The site examined here on the bacterial UPF0102 protein C8D86_10813 posed a mixed chemical problem. Along a helix and nearby strands, nonpolar side chains lay among glutamines and positively charged residues. A binder had to cover the nonpolar surface while leaving the polar groups either a partner or access to water. The binder was a nanobody (VHH), and both chains are numbered sequentially rather than by an antibody scheme.

Target sequence: MNVLDRHKLGKKAELLACQFLQAKGLRLLQQNYHCYYGEIDLIMQDQDDIVFVEVRCRRRTDYGNAFESISKTKIARLIKTANHFLQMKKWLDKVNSRFDVIAIHPVAGKMQIEWIEHAFSEEINRYL

Starting nanobody: QVQLVESGGGLVQAGGSLRLSCAASGSISSADAMGWYRQAPGKQRELVAAIFSDGEINYADSVKGRFTLSRDNAKNTVYLQMNSLKPEDTAVYYCNVILDDQYWGQGTQVTVSS

Here is the predicted structure of the unmutated complex.
């Protein structure tokens, strides 16, 4: 699969994840938020909670567990990026937030979607 | 490339019904998702109802029990049956389909008078 096909698949996965979460009652705040520390695929609102969403798309279901853990390095970057977003909105320490994962994989020509709420936490940074 | 054409909007009294149709210029049988969004003046576009490729149908809380999403793959058409309409349902309704890309209709106005 070439670079354009991977880009199209990734874009489609994010669109599908966004529509799925909207169908579950979440409101979209921002897509593809980027700063020095990294990027967050979707930022949603679930009532009073701010939800930072990582979208993962697997092409084949026979390659390992689709819910394989995200590396500690990636988690640290996601937390820093999320904190930057909250700071820019002047919400840091004023709102509840969480990190969710949307896992998408094709099965028999259909895209199966799994929503993993509270997929990881800020505990990696709690020793300050 | 797929074009979506909505119809069935209009003016209706509160408590009334409308059926929105969205005709696609190509096959929708392989769509990963399809449904309806709406946008009231000054508000963010919000999802009303969606059907996913596994057959799961979801509704916004504000329309549950009043609206019914359905599709007819032979006619490449998506429907939204809207019953017990309320003034707060007044909006432009947009058909949405996710195939190889995301496609939108141009929208159809629904106005519910009190």
């Amino acid at each position: 699969m070439n670079v354009l096909d991977r880009h199209k698949l990734g874009k489609k996965a994010e669109l599908l994840a966004c529509q799925f979460l909207q169908a579950k009652g979440l409101r979209l705040l921002q897509q593809n938020y980027h700063c020095y520390y990294g990027e967050i695929d979707l930022i949603m609102q679930d009532q009073d909670d701010i939800v930072f969403v990582e979208v993962r798309c697997r092409r084949r279901t026979d390659y390992g567990n689709a819910f394989e853990s995200i590396s500690k390095t990636k988690i640290a970057r996601l937390i820093k990026t999320a904190n930057h977003f909250l700071q820019m909105k002047k919400w840091l320490d004023k709102v509840n937030s969480r990190f969710d994962v949307i896992a998408i994989h094709p099965v028999a020509g259909k895209m199966q979607i799994e929503w993993i709420e509270h997929a990881f936490s800020e505990e990696i940074n709690r020793y300050l | 490339q797929v074009q979506l054409v909505e119809s069935g909007g209009g003016l209706v009294q509160a408590g009334g019904s409308l059926r929105l149709s969205c005709a696609a210029s190509g096959s929708i049988s392989s769509a990963d998702a399809m449904g309806w969004y709406r946008q009231a003046p000054g508000k963010q576009r919000e999802l009303v109802a969606a059907i996913f490729s596994d057959g799961e149908i979801n509704y916004a809380d504000s329309v549950k029990g009043r609206f019914t999403l359905s599709r007819d793959n032979a006619k490449n058409t998506v429907y939204l049956q809207m019953n017990s309409l309320k003034p707060e349902d007044t909006a432009v309704y947009y058909c949405n389909v996710i195939l190889d890309d995301q496609y939108w209709g141009q929208g159809t106005q629904v106005t519910v008078s009190s």

All structures and effects were computational predictions, and none was confirmed by experiment. In the starting model, the nanobody met the target with its CDR loops and with framework residues Y37, Q44 and L47. Each round mutated the best design so far, called the parent sequence, and was compared with it. All mutations were in the binder.

## Round 1: F52I/Y59R

Given F52I/Y59R in CDR2, predicted binding dropped sharply. Binder F52 had lain against target L16, Q19, F20, A23 and I113, whereas Y59 had made no consistent contact. The variant could not be placed reliably on the target. Isoleucine may have failed to replace the broad aromatic ring, although the mutations were not tested separately.

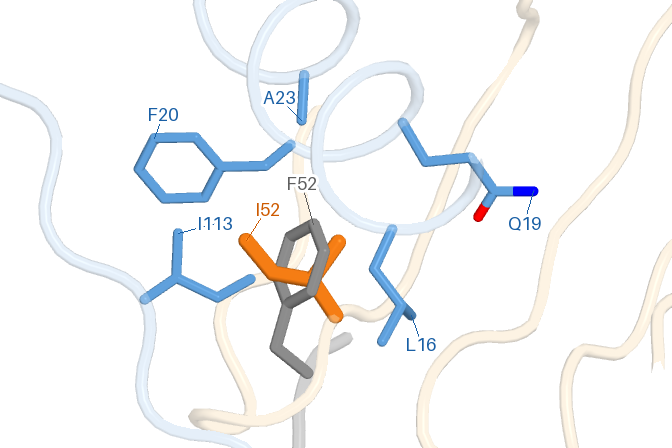
F52I is shown with the old side chain in gray, the new one in orange, and target L16, Q19, F20, A23 and I113 in blue. The close-ups each come from a single predicted structure, whose polar contacts are dashed; the discussion ignores those that don't recur across predictions.

## Round 2: Q102E

Taken alone, Q102E was predicted to bind more tightly than the parent sequence, and it was carried forward. This CDR3 position rested against target L15 before and after, while binder I98 lost its contact with target Q19. An added negative charge might have suited the lysine-rich site, but no new salt bridge appeared, and the contacts did not explain the gain.

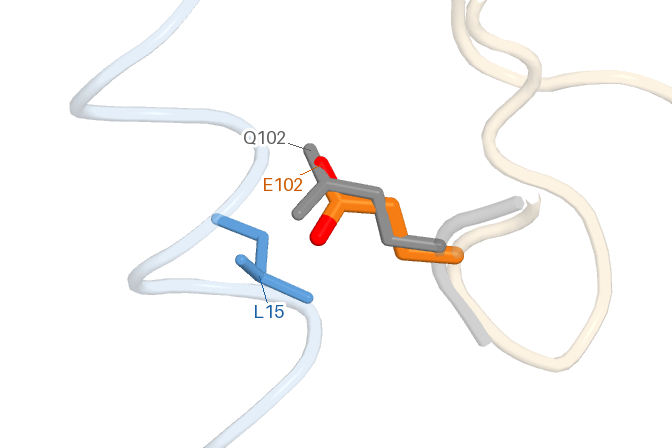
Q102E is shown beside target L15.

## Round 3: D54Y/N96S

Compared with the parent sequence, D54Y/N96S produced tighter predicted binding, and both mutations were kept. In CDR2, D54 had only grazed target Q112, whereas the tyrosine lay against Q112 and I113. In CDR3, serine preserved the hydrogen bond from position 96 to target Q19.

Binder I98 regained contact with target Q19 as binder Y37 stopped packing there. Hydrogen bonds were lost from binder S53 to the target M111 backbone and from the binder L99 backbone to target K12. Better coverage of the strand by the ring plausibly outweighed these losses, but neither mutation was isolated.

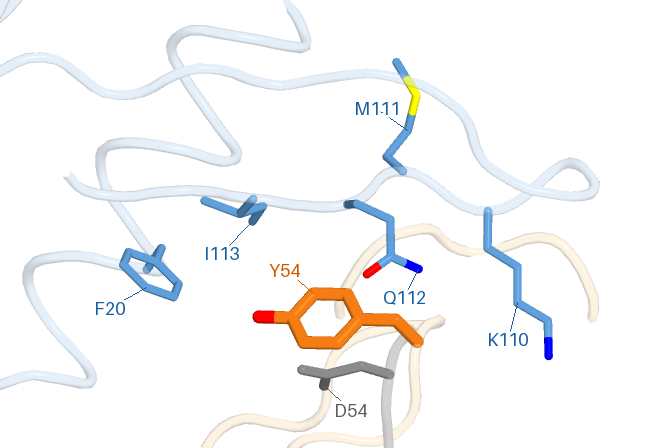
D54Y is shown with target F20 and K110 to I113.

## Round 4: D32S/L99K

D32S/L99K left the modelled hold on the target far looser. D32 in CDR1 had formed a salt bridge with target K12 and touched L16 and M111, while L99 in CDR3 had only brushed K12. No dependable arrangement emerged for the variant. Removing an acid and adding a base near the same lysine may have turned attraction into repulsion.

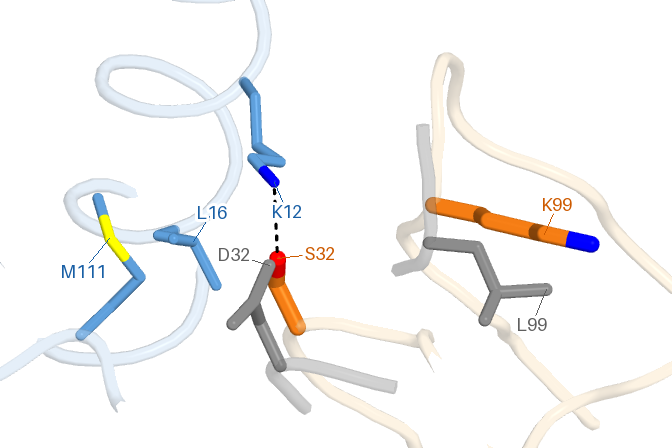
D32S/L99K is shown with target K12, L16 and M111.

## Round 5: E56L/I98S

With E56L/I98S, computed binding fell steeply. E56 in CDR2 had paired with target K24, and I98 in CDR3 had covered target K12, L15, L16 and Q19. The variant's placement was too uncertain to assign contacts. Leucine cannot form a salt bridge and serine offers little nonpolar surface, so either change could have been responsible.

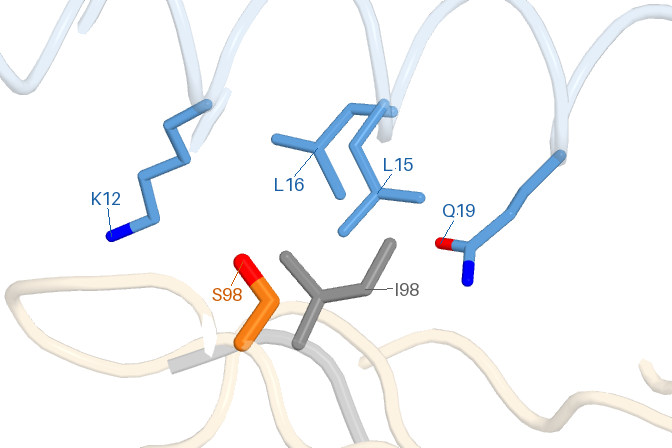
I98S is shown with target K12, L15, L16 and Q19.

## Round 6: Y54M/L99Q

The Y54M/L99Q variant was expected to bind less tightly than the parent sequence. Methionine kept the contact with target Q112 but reached K110 instead of I113. Hydrogen bonds returned from the backbone of binder residue 99 to target K12 and from binder S53 to the target M111 backbone. The decline despite these bonds suggested that the ring against I113 was valuable, although L99Q may also have carried a cost.

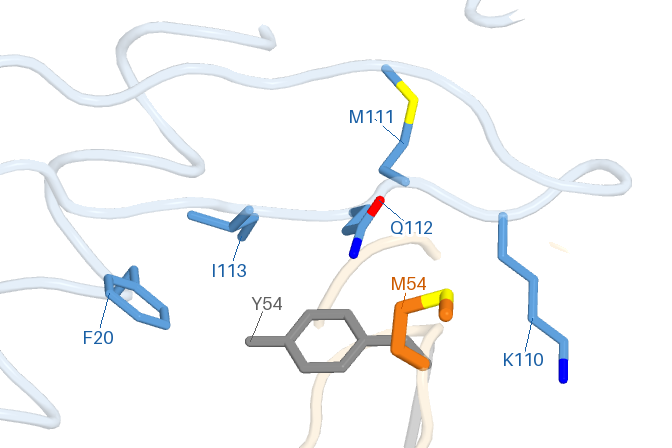
Y54M is shown with target F20 and K110 to I113.

## Round 7: G35L/S53Y

Relative to the parent sequence, G35L/S53Y produced much looser predicted binding. G35 in CDR1 had made only marginal contact with target Q19, as had S53 in CDR2 with target K110 and M111. No credible complex was obtained after mutation. Both changes put bulk where small residues had been, so crowding at either position was a possible cause.

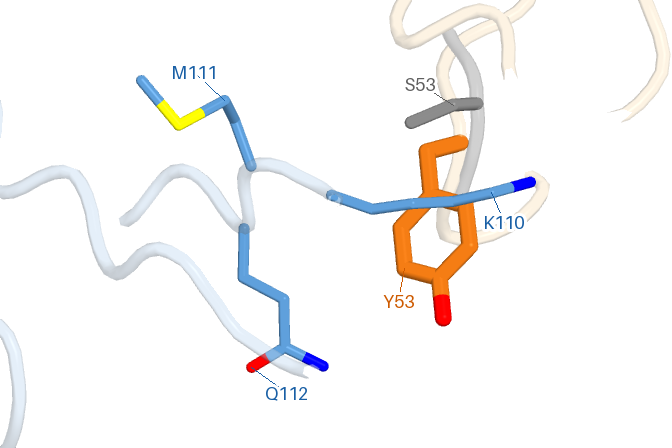
S53Y is shown with target K110, M111 and Q112.

## Round 8: S53R

S53R left the predicted grip far weaker than that of the parent sequence. Serine had skimmed target K110 and M111, and with arginine the nanobody had no well-defined position on the target. Together with the earlier tyrosine variant, this single mutation suggested limited room at position 53. Repulsion from target K110 may have added to the penalty.

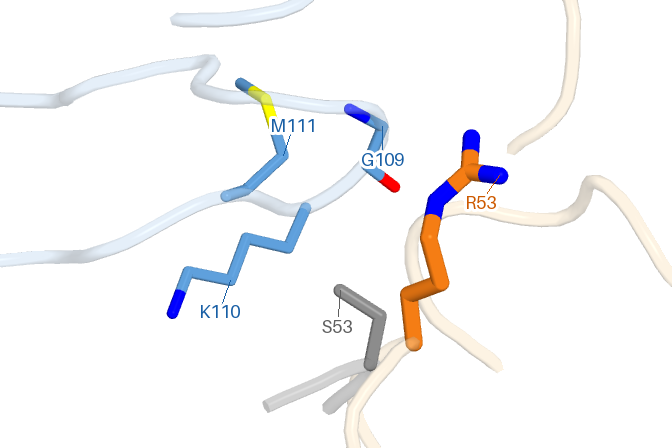
S53R is shown with target G109, K110 and M111.

## Round 9: A33Y/Y54L

Given A33Y/Y54L, modelled binding dropped greatly. A33 in CDR1 had lightly touched target L16 and Q19, and the tyrosine pressed against Q19. Leucine at position 54 retained target Q112 but lost I113.

Binder D32 and S53 gained hydrogen bonds to the target M111 backbone, and the L99 backbone gained one to target K12. The framework, however, lost the hydrogen bonds from Y37 to target Q22 and from Q44 to target R27, as well as the contact of L47 with target Q22. This pattern suggested a shift of the nanobody that loosened its framework side.

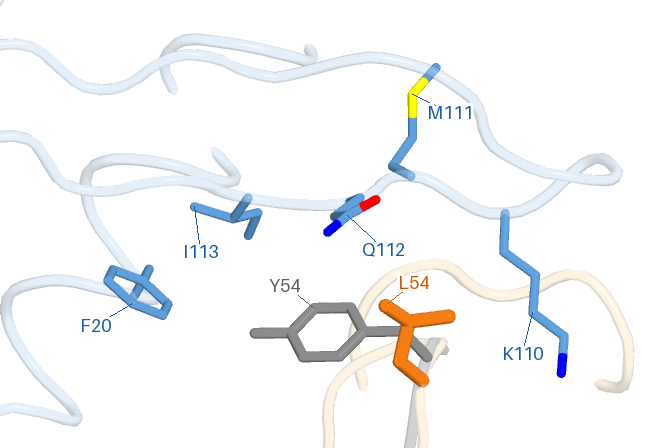
Y54L is shown with target F20 and K110 to I113.

## Round 10: S96N/E102K

The S96N/E102K variant was predicted to bind more tightly and became the new parent sequence. The restored asparagine at position 96 still hydrogen-bonded to target Q19. K102 kept the contact with target L15 and added its own hydrogen bond to Q19, against which binder Y37 packed again.

Lysine can lay its hydrocarbon chain along a leucine while its amine reaches an amide oxygen. Since both glutamate and lysine had appeared in improved designs, charge alone seemed an unlikely explanation at position 102. The gain could not be divided between the two mutations.

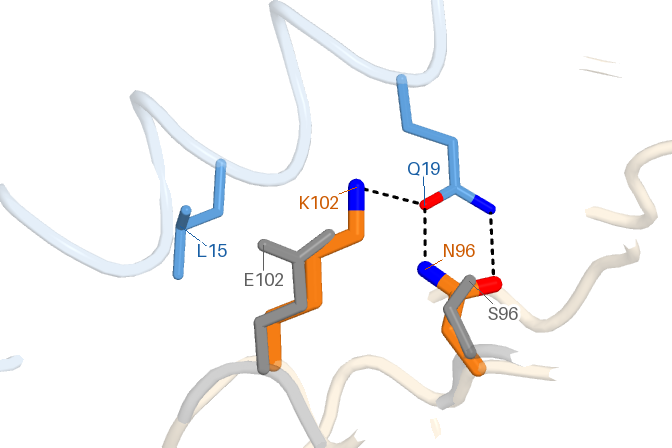
S96N/E102K is shown with target L15 and Q19.

## Round 11: A33L

Compared with the parent sequence, A33L produced far looser computed binding. Leucine made fuller contact than alanine with target L16 and Q19, and binder L47 also reached Q19. Binder F52, however, lost contact with both of those target residues. As in the variant containing A33Y, a larger side chain here appeared to gain local contact at the expense of other parts of the interface.

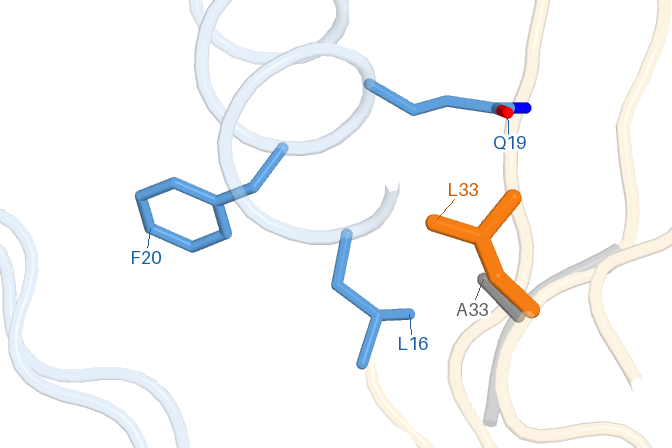
A33L is shown with target L16, Q19 and F20.

## Round 12: G35S

G35S left the predicted hold on the target looser. Serine formed a hydrogen bond to target Q19, which glycine had scarcely reached. At the same time, Q19 lost its hydrogen bond from binder K102 and its packing with binder Y37. Even a small side chain seemed to disturb the arrangement around this glutamine, consistent with the earlier variant containing G35L.

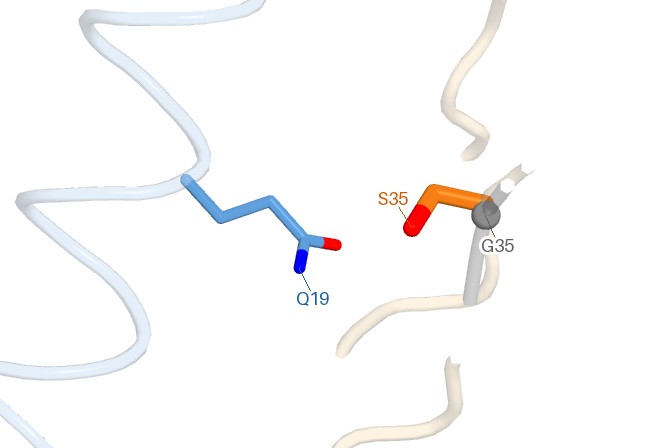
G35S is shown beside target Q19.

## Round 13: D32K/Y54N

With D32K/Y54N, predicted binding fell sharply. The mutations removed both the acid that paired with target K12 and the ring that covered target Q112 and I113, and no trustworthy binding geometry remained. Lysine at position 32 probably faced repulsion from K12. This agreed with round 4, although D32 was changed alongside another residue both times.

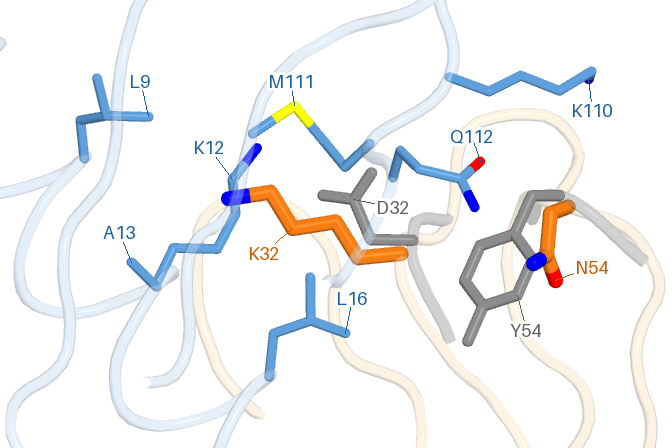
D32K/Y54N is shown with the variant laid onto the earlier design's pose, near target residues including K12, L16, M111 and Q112.

## Round 14: N58Y/D101W

The N58Y/D101W variant was expected to bind far less tightly than the parent sequence. N58 in CDR2 had rested on target A23, and D101 in CDR3 had made glancing contact with target L15. The variant could not be positioned with confidence. One or both aromatic groups may have been too large for these positions, but there were no reliable contacts to check this against.

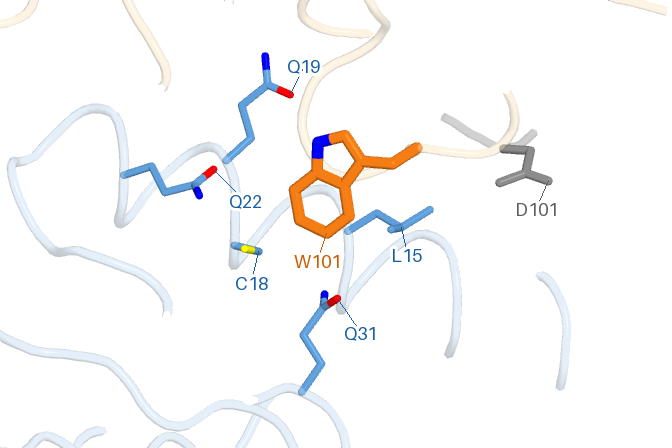
D101W is shown with the variant superimposed on the earlier design's pose, near target L15, C18, Q19, Q22 and Q31.

## Round 15: N58E

Set against the parent sequence, N58E produced much looser modelled binding. Glutamate kept the contact with target A23 and added a salt bridge to target K24, while binder S53 gained a hydrogen bond to the target M111 backbone. These contacts did not explain the loss. Binder E56 already paired with K24, so a second nearby acid might have cost more in repulsion and lost hydration than it returned.

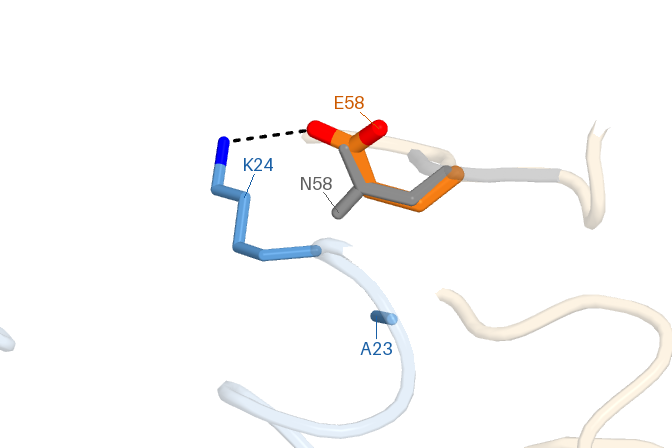
N58E is shown with target A23 and K24.

## Round 16: Y54N/D100Q

Y54N/D100Q left the computed hold weaker than that of the parent sequence. Where tyrosine had covered target Q112 and I113, asparagine only brushed M111 and Q112. Position 100 in CDR3 stayed at the fringe of target K12, and binder S53 gained a hydrogen bond to the target M111 backbone. Lost packing at position 54 was the likelier cause, although D100Q also removed a negative charge near a lysine.

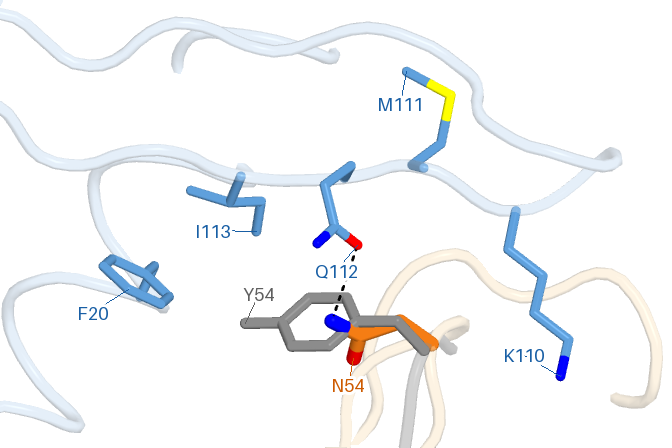
Y54N is shown with target F20 and K110 to I113.

## Round 17: F52Y

Given F52Y, predicted binding dropped steeply. Tyrosine kept contact with target F20 and I113 and hydrogen-bonded to the F20 backbone, but it no longer lay against L16, Q19 or A23. Binder D32 gained packing with target K12. Accommodating the hydroxyl probably displaced the ring from much of the helix. As the variant containing F52I had also suggested, this position appeared closely fitted to phenylalanine.

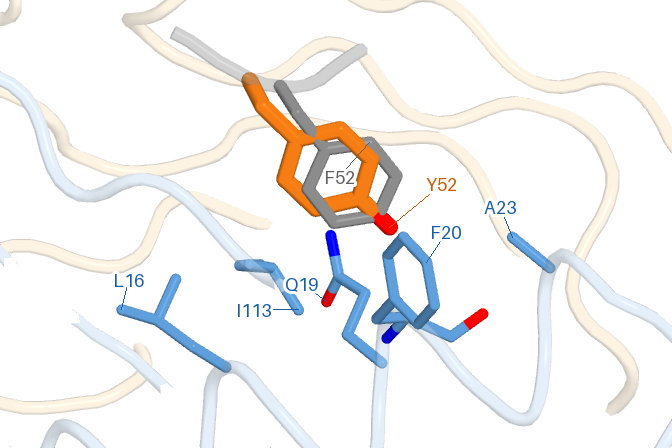
F52Y is shown with target L16, Q19, F20, A23 and I113.

## Final design and preferences of the site

The best design overall came from round 10. Because position 96 had returned to asparagine, it differed from the start only by D54Y/Q102K. It was predicted to bind far better than the starting nanobody, and its interface was modelled with confidence.

Final nanobody: QVQLVESGGGLVQAGGSLRLSCAASGSISSADAMGWYRQAPGKQRELVAAIFSYGEINYADSVKGRFTLSRDNAKNTVYLQMNSLKPEDTAVYYCNVILDDKYWGQGTQVTVSS

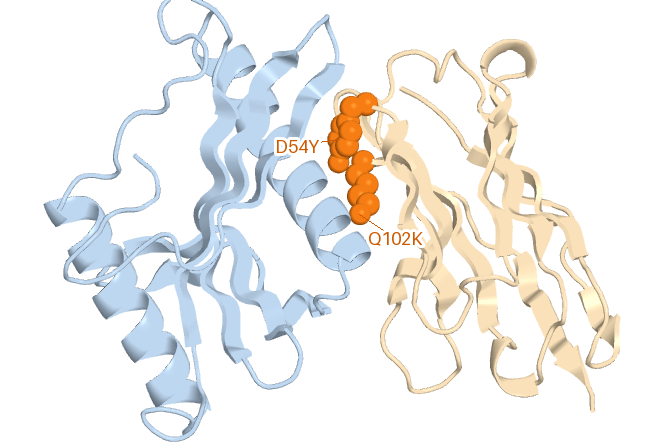
The whole final complex is shown with the target in pale blue, the binder in pale orange, and the D54Y/Q102K side chains as orange spheres.

The predictions favored a nonpolar center, with binder F52 spanning the target helix and I113, and binder I98 covering target L15, L16 and Q19. Tyrosine was preferred at position 54, against target Q112 and I113, although every test there included a second mutation. Around target Q19, the best design placed hydrogen-bonding side chains at binder Y37, N96 and K102, the last also lying along target L15. Acids at binder positions 32 and 56 paired with target K12 and K24, respectively. Framework residues Y37, L47 and Q44 extended the interface to target Q22, A23 and R27.

The predictions disfavored enlarging binder A33, G35 or S53, adding a hydroxyl to F52, or placing an acid at position 58. Variants that brought positive charge near target K12 or K110 also fared poorly. Added hydrogen bonds and salt bridges often accompanied weaker predicted binding, so the favored design was one that extended coverage of the target while keeping its central packing and the partners of target Q19 in place.